The starting design is an antibody Fv that rests against the helices of a TPR repeat-containing protein from Desulfatibacillum aliphaticivorans. All structures here are computed models, and every binding outcome is a prediction drawn from them.

Target: MLGKFDQAEPLYKRAMQITEKTYGRNNPNTANVLFNTGLLCYSRKEYKKAVELVAEATDIMEKTLGADHPETIRYKDNLKNLRKMMD

Starting design, numbered sequentially along each chain: VH: QVQLVQSGAEVKKPGASVKVSCKASGYISEGIAISWVRQAPGQGIEWMGWIILFNGLNNYAQKVQGRVTMTTDRSTSTAYMDLRSLRSDDTAVYYCARTYIGGDSEEASEPAFDVWGQGTTVTVSS VL: DVVMTQSPLSLPVTLGQPASISCRSSQSLDDPPDPVDLNWFQQRPGQSPRRLIYKVSNRDSGVPDRFSGSGSGTDFTLKISRVEAEDVGFYYCMQYSVVPFTFGGGTKVEIK

Structure prediction before any mutation:
Amino acid sequence: MLGKFDQAEPLYKRAMQITEKTYGRNNPNTANVLFNTGLLCYSRKEYKKAVELVAEATDIMEKTLGADHPETIRYKDNLKNLRKMMD
Amino acid sequence: QVQLVQSGAEVKKPGASVKVSCKASGYISEGIAISWVRQAPGQGIEWMGWIILFNGLNNYAQKVQGRVTMTTDRSTSTAYMDLRSLRSDDTAVYYCARTYIGGDSEEASEPAFDVWGQGTTVTVSS
Amino acid sequence: DVVMTQSPLSLPVTLGQPASISCRSSQSLDDPPDPVDLNWFQQRPGQSPRRLIYKVSNRDSGVPDRFSGSGSGTDFTLKISRVEAEDVGFYYCMQYSVVPFTFGGGTKVEIK
């Protein structure tokens, strides 16, 4: 688990390139990739990058599924909890 | 050292909801997450998601998104899995298991599905 | 999703003889220099799963030395060198390197 942390930046860039090519930017599948990548960054103690990725994922979910969708709410809750850890 | 104790069996009708609890006892580090899996009768094991006990960060399997909510109560070291809009194919034994998602752990062994709860049978029938 | 395929689905074995269970992933699980995140579980009838092997080949405490794990890439194996009556039950592999975490379909070991 520890050695995987060296891959966070390459994994993020590669996943985003593939996802944008496949689904376009404003798509829940793109949001899911960003969300998962953000939580991987969290596991690597890259907290600022984790917040950035989860925040972007949340914005996409709001635009695509709406603010009241259960998944959008879950993303917002994760973002809130993640930001609290930076305090 | 860590033990996971789940709530008792449930019998539900289609359309209802069920909430299963998983109480962790013993030493709990900040990186400990609770995974939820289920096993339908005579079937394999399906992972549903994880939630970190101390901070509530979570990730769900895409197949169950929309019907599941995982929460925690830090004061009791308890994780919850709420499954809504139950169908007969949700009949299963639901397990919680320890996983590790966050930072460095002081655990001596690999805490990846090494401790399991006893299981909670959920039966959904008309 | 990473699909984990186990074979055989049913494995009748004579007491005292070896047994071998195969687990194949739909994509390589290799992540050098790190160990592969692949576990093996035993589930006896009516019980919770019990971890036997973690990170491909590491036996948990209290697991008999007749159990061993090996493999890399997409191909992984659990071996029981001499099957005993208490080894009856289901065996599952699981990968936990990529979300969603996924289990093999299971192998039923039984005495013939």

CDR-H2 dominates the interface. Heavy-chain Trp50, Ile52 and Leu57 cover a patch that includes target Leu39, Tyr42 and Leu82, while heavy-chain Asn55, Asn58 and Asn59 supply hydrogen bonds.

## Mutant 1

With heavy-chain L57F and Y100K, predicted affinity falls sharply. Heavy-chain Leu57 nestles among target Tyr42, Asn78, Asn81 and Leu82, whereas heavy-chain Tyr100 has no stable contact. Phenylalanine may crowd the leucine's site, but the mutant cannot be placed reliably.

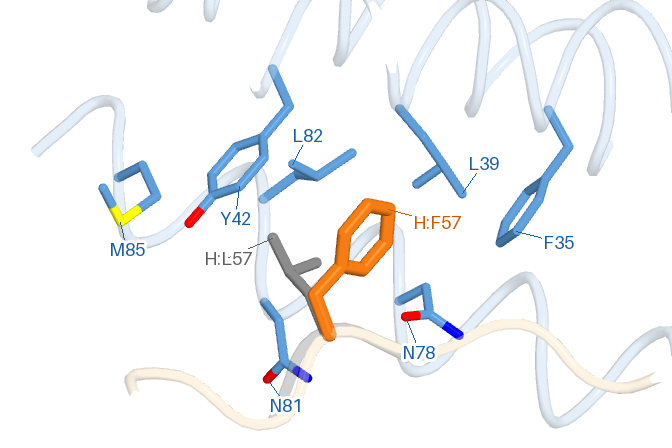
Heavy-chain L57F near target Tyr42, Asn78, Asn81 and Leu82, with the old side chain gray, the new one orange and target residues blue. Only one of the repeated predictions is pictured each time, with dashes for its possible hydrogen bonds; the text counts only contacts that most of the models share.

## Mutant 2

Heavy-chain N59R with light-chain D31E is expected to be a much weaker binder. Heavy-chain Asn59 hydrogen-bonds to target Asn36 beside Phe35 and Leu39, where arginine may be too long. Light-chain Asp31 only grazes target Lys4. No dependable pose emerges to test that explanation.

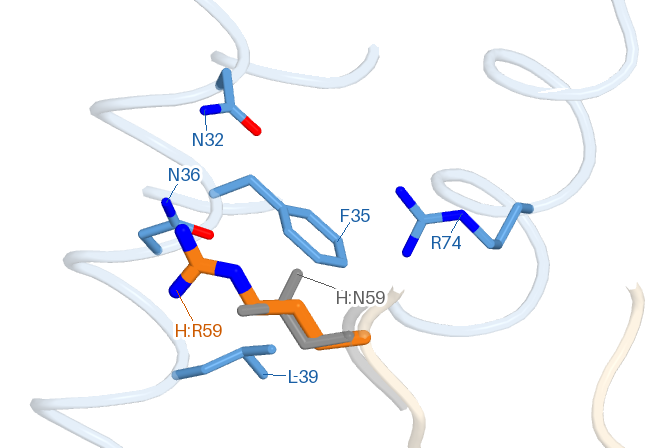
Heavy-chain N59R, overlaid on the earlier pose, near target Phe35, Asn36 and Leu39.

## Mutant 3

Light-chain D31W and K55A raise predicted affinity. The faint contact between light-chain Asp31 and target Lys4 disappears, and neither new residue engages the target steadily, so the contacts leave the gain unexplained. Both mutations enter the baseline, the best design so far.

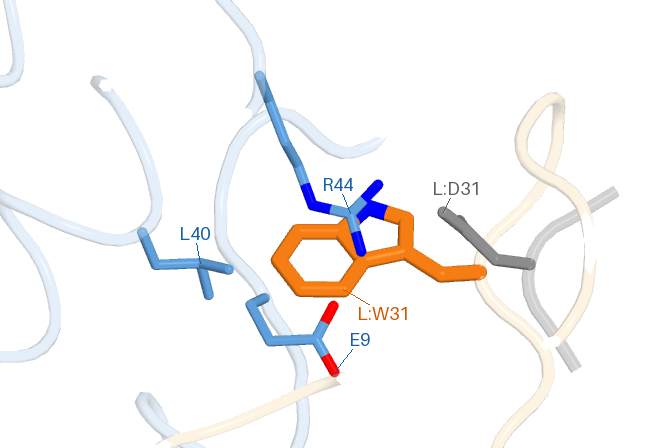
Light-chain D31W near target Glu9, Leu40 and Arg44, with the old binder overlaid on the new pose.

## Mutant 4

Heavy-chain N59T plus light-chain S97A is predicted to bind far more weakly than the baseline. The threonine loses the asparagine's contacts with target Asn36 and Leu39, and the alanine merely brushes target Ile18 and Lys21. The pose shifts, and heavy-chain Asn58 and Ile101 stop packing against target Arg74 and Tyr42, respectively.

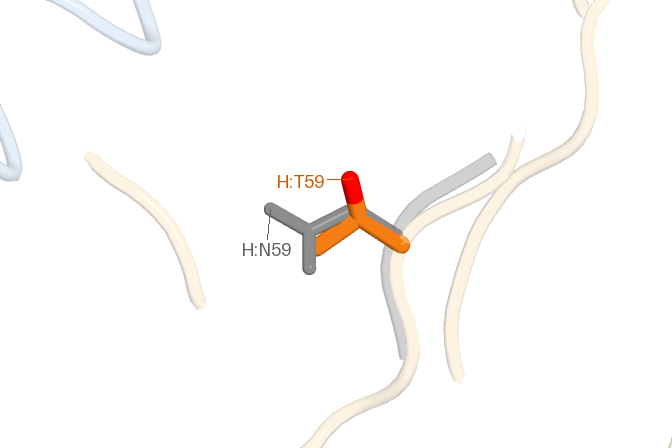
Heavy-chain N59T, with the old binder overlaid on the new pose.

## Mutant 5

When heavy-chain N59T accompanies the light-chain reversion A55K, predicted affinity again decreases steeply. The binder sits differently, and heavy-chain Thr59 holds neither target Asn36 nor Leu39. Light-chain position 55 has no lasting contact in either form.

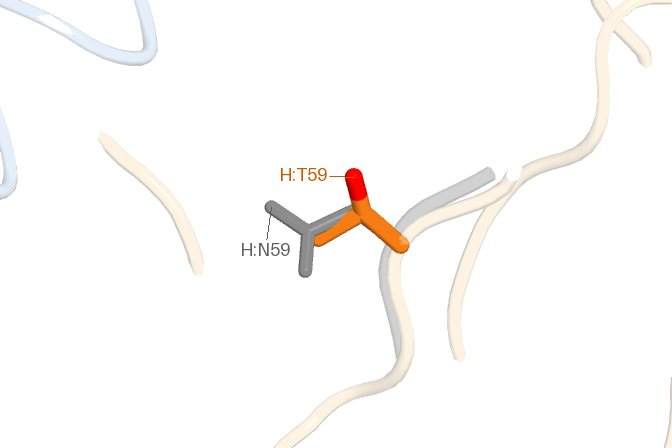
Heavy-chain N59T, with the old binder superimposed on this mutant's pose.

## Mutant 6

Heavy-chain N58K and light-chain S28Y greatly lower predicted affinity, leaving the pose uncertain. Heavy-chain Asn58 hydrogen-bonds to target Arg74 and Asn78, while light-chain Ser28 has no steady partner. Lysine's side chain cannot accept a hydrogen bond and may repel the arginine.

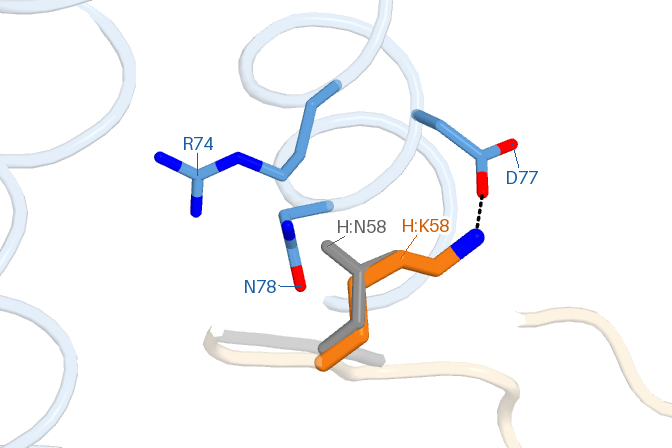
Heavy-chain N58K near target Arg74, Asp77 and Asn78.

## Mutant 7

Heavy-chain N59T with light-chain F101Y is predicted to bind more tightly. Here the small, polar threonine keeps both the hydrogen bond to target Asn36 and the packing against Leu39. Given mutants 4 and 5, its success seems to depend on the accompanying mutation, although light-chain Tyr101 makes no consistent target contact that explains why. Both mutations join the baseline.

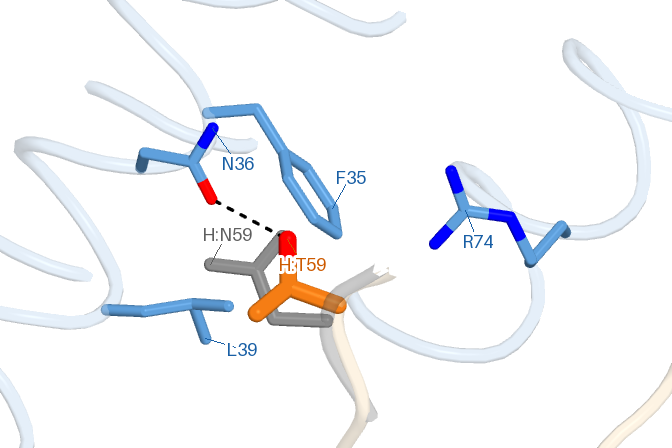
Heavy-chain N59T near target Phe35, Asn36, Leu39 and Arg74.

## Mutant 8

After heavy-chain L57R and G102L, predicted affinity falls far below the baseline. Arginine would put a charge where leucine meets target Tyr42 and Leu82, and replacing the glycine that skims target Ser43 may constrain CDR-H3. Without a trustworthy pose, either remains a possible cause.

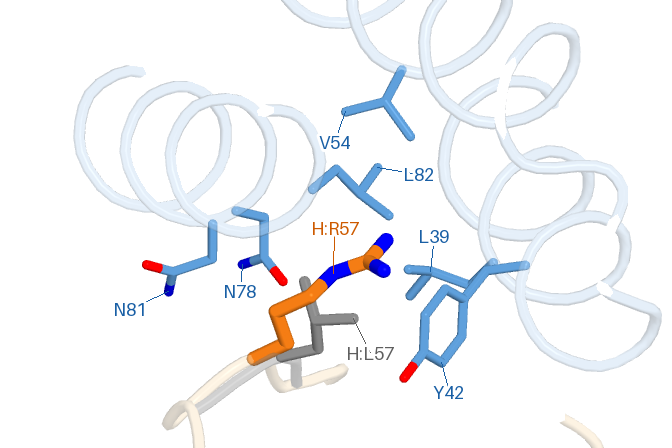
Heavy-chain L57R, overlaid on the earlier pose, near target Tyr42, Asn78 and Leu82.

## Mutant 9

Heavy-chain I52P with light-chain D34N is expected to be a far weaker binder. In the baseline, the isoleucine leans on target Tyr42 and the aspartate hydrogen-bonds to the backbone of target Lys4. Proline could distort CDR-H2 and asparagine could weaken that bond, but the mutant's placement is unresolved.

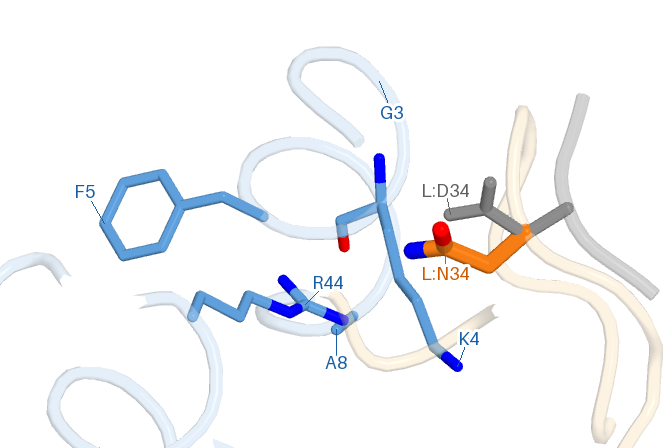
Light-chain D34N, overlaid on the earlier pose, near target Lys4 and Arg44.

## Mutant 10

Pairing heavy-chain L57F with light-chain D37S decreases predicted affinity drastically, and no reliable pose results. Light-chain Asp37 has only a glancing contact with target Lys4 to lose. As in mutant 1, suspicion falls on fitting a rigid ring beside target Tyr42 and Leu82, though neither mutant isolates it.

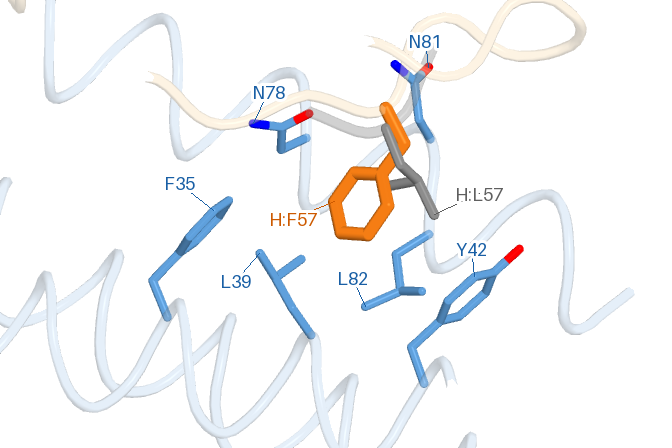
Heavy-chain L57F among target Phe35, Leu39, Tyr42 and Leu82.

## Mutant 11

Light-chain S28D and D37T leave predicted affinity essentially unchanged. Light-chain position 28 still brushes target Leu11, and the threonine gives up a marginal contact with target Lys4. These peripheral sites appear tolerant, and the baseline stays.

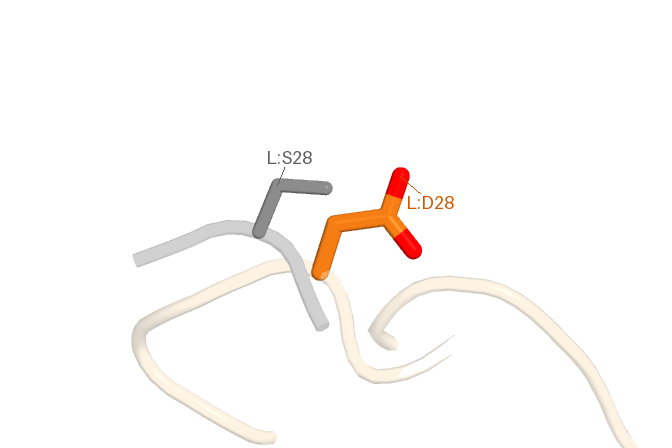
Close-up of light-chain S28D.

## Mutant 12

The mutant carrying heavy-chain N58S and light-chain D34L is predicted to bind much more weakly. Serine may be too short to reach target Arg74 and Asn78, and leucine's side chain cannot hydrogen-bond to the backbone of target Lys4. With no settled pose, both explanations are tentative.

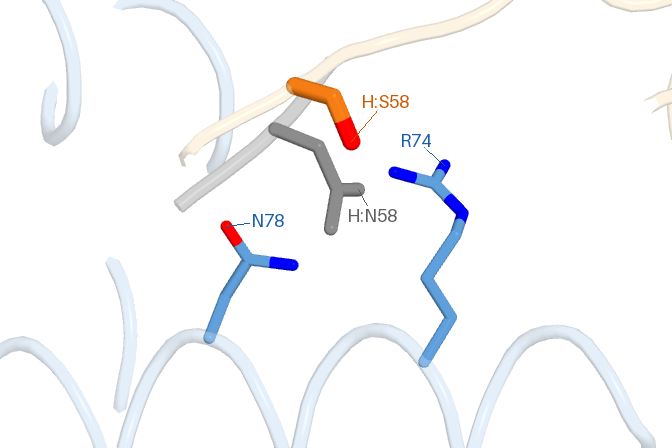
Heavy-chain N58S near target Arg74 and Asn78.

## Mutant 13

With heavy-chain G103H and light-chain A55K, predicted affinity rises. Where glycine hardly reaches target Ser43 and Lys45, histidine lies against target Arg44 and forms a backbone-to-backbone hydrogen bond with Ser43. Light-chain Gln27 also gains a hydrogen bond to the backbone of target Leu11, and light-chain Trp31 meets target Leu40. The restored lysine has no stable contact, so histidine is the likelier contributor, though it is not tested alone. Both mutations carry forward.

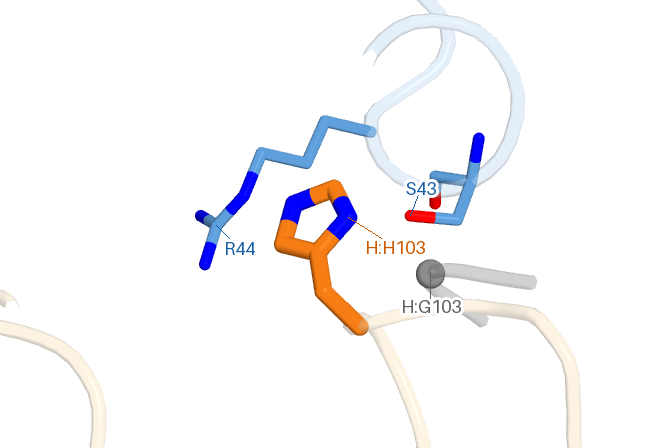
Heavy-chain G103H near target Ser43 and Arg44.

## Mutant 14

Heavy-chain N55D and G56E bring a large decrease in predicted affinity. The aspartate retains contacts with target Asn81 and Met85 but loses the hydrogen bond to Tyr42, perhaps because it lacks asparagine's donor group. The glutamate, like glycine, only grazes target Asn78 and Asn81. Light-chain Gln27 also loses its bond to target Leu11.

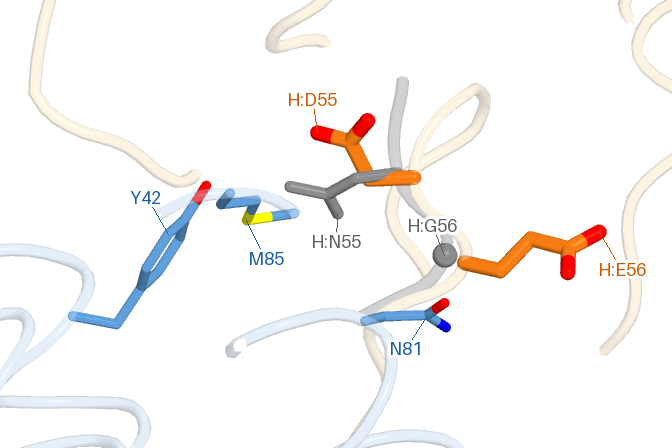
Heavy-chain N55D and G56E near target Tyr42, Asn81 and Met85.

## Mutant 15

Light-chain D34Y with V98K is expected to be a weaker binder. Tyrosine trades the baseline's salt bridge with target Arg44 for packing alone. Lysine keeps valine's contact with target Tyr12 and adds packing and a hydrogen bond at target Leu11, while light-chain Gln27 loses its own bond there. The new contacts apparently do not repay the losses.

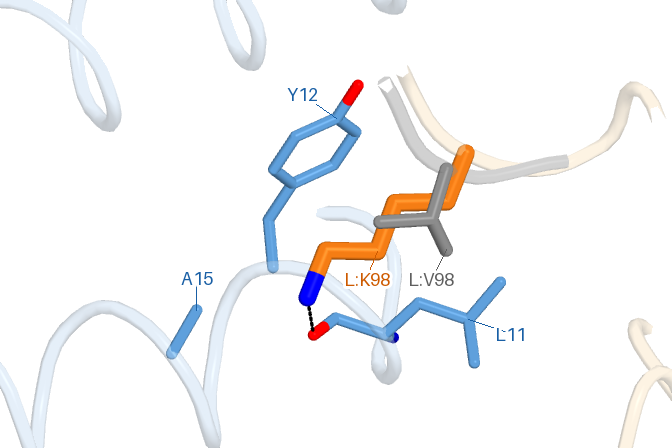
Light-chain V98K near target Leu11, Tyr12 and Ala15.

## What the predictions favor

The best design is mutant 13, predicted to bind far more tightly than the start. It carries heavy-chain N59T and G103H with light-chain D31W and F101Y.

Final design: VH: QVQLVQSGAEVKKPGASVKVSCKASGYISEGIAISWVRQAPGQGIEWMGWIILFNGLNTYAQKVQGRVTMTTDRSTSTAYMDLRSLRSDDTAVYYCARTYIGHDSEEASEPAFDVWGQGTTVTVSS VL: DVVMTQSPLSLPVTLGQPASISCRSSQSLDWPPDPVDLNWFQQRPGQSPRRLIYKVSNRDSGVPDRFSGSGSGTDFTLKISRVEAEDVGFYYCMQYSVVPYTFGGGTKVEIK

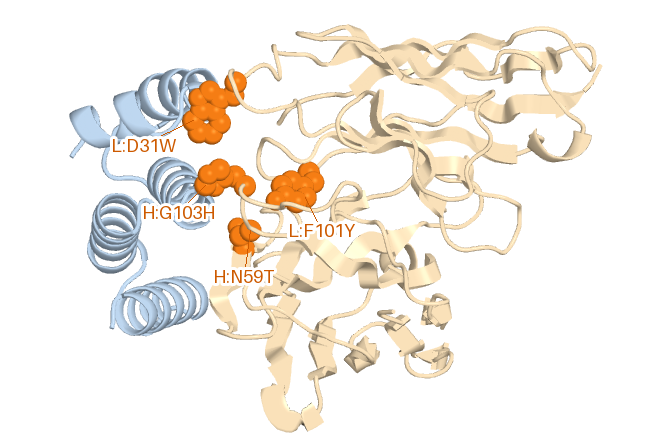
The final complex, with the target pale blue, the binder pale orange and side chains that differ from the start as orange spheres.

The predictions favor a hydrophobic CDR-H2 core, with heavy-chain Trp50, Ile52 and Leu57 against target Leu39, Tyr42 and Leu82. Around it they prefer compact, neutral hydrogen-bonding residues: heavy-chain Asn55 for target Tyr42, heavy-chain Asn58 for target Arg74 and Asn78, and heavy-chain Asn59 or, in a suitable background, Thr59 for target Asn36.

A second patch centers on target Arg44, where the favored design offers the rings of heavy-chain His103 and light-chain Trp31 and the negative charge of light-chain Asp34. Heavy-chain Asp104 pairs with target Lys45 next door.

The changes to avoid, all tested in pairs, are added bulk, charge or proline in CDR-H2, shortening heavy-chain Asn58, and removing the charge of light-chain Asp34.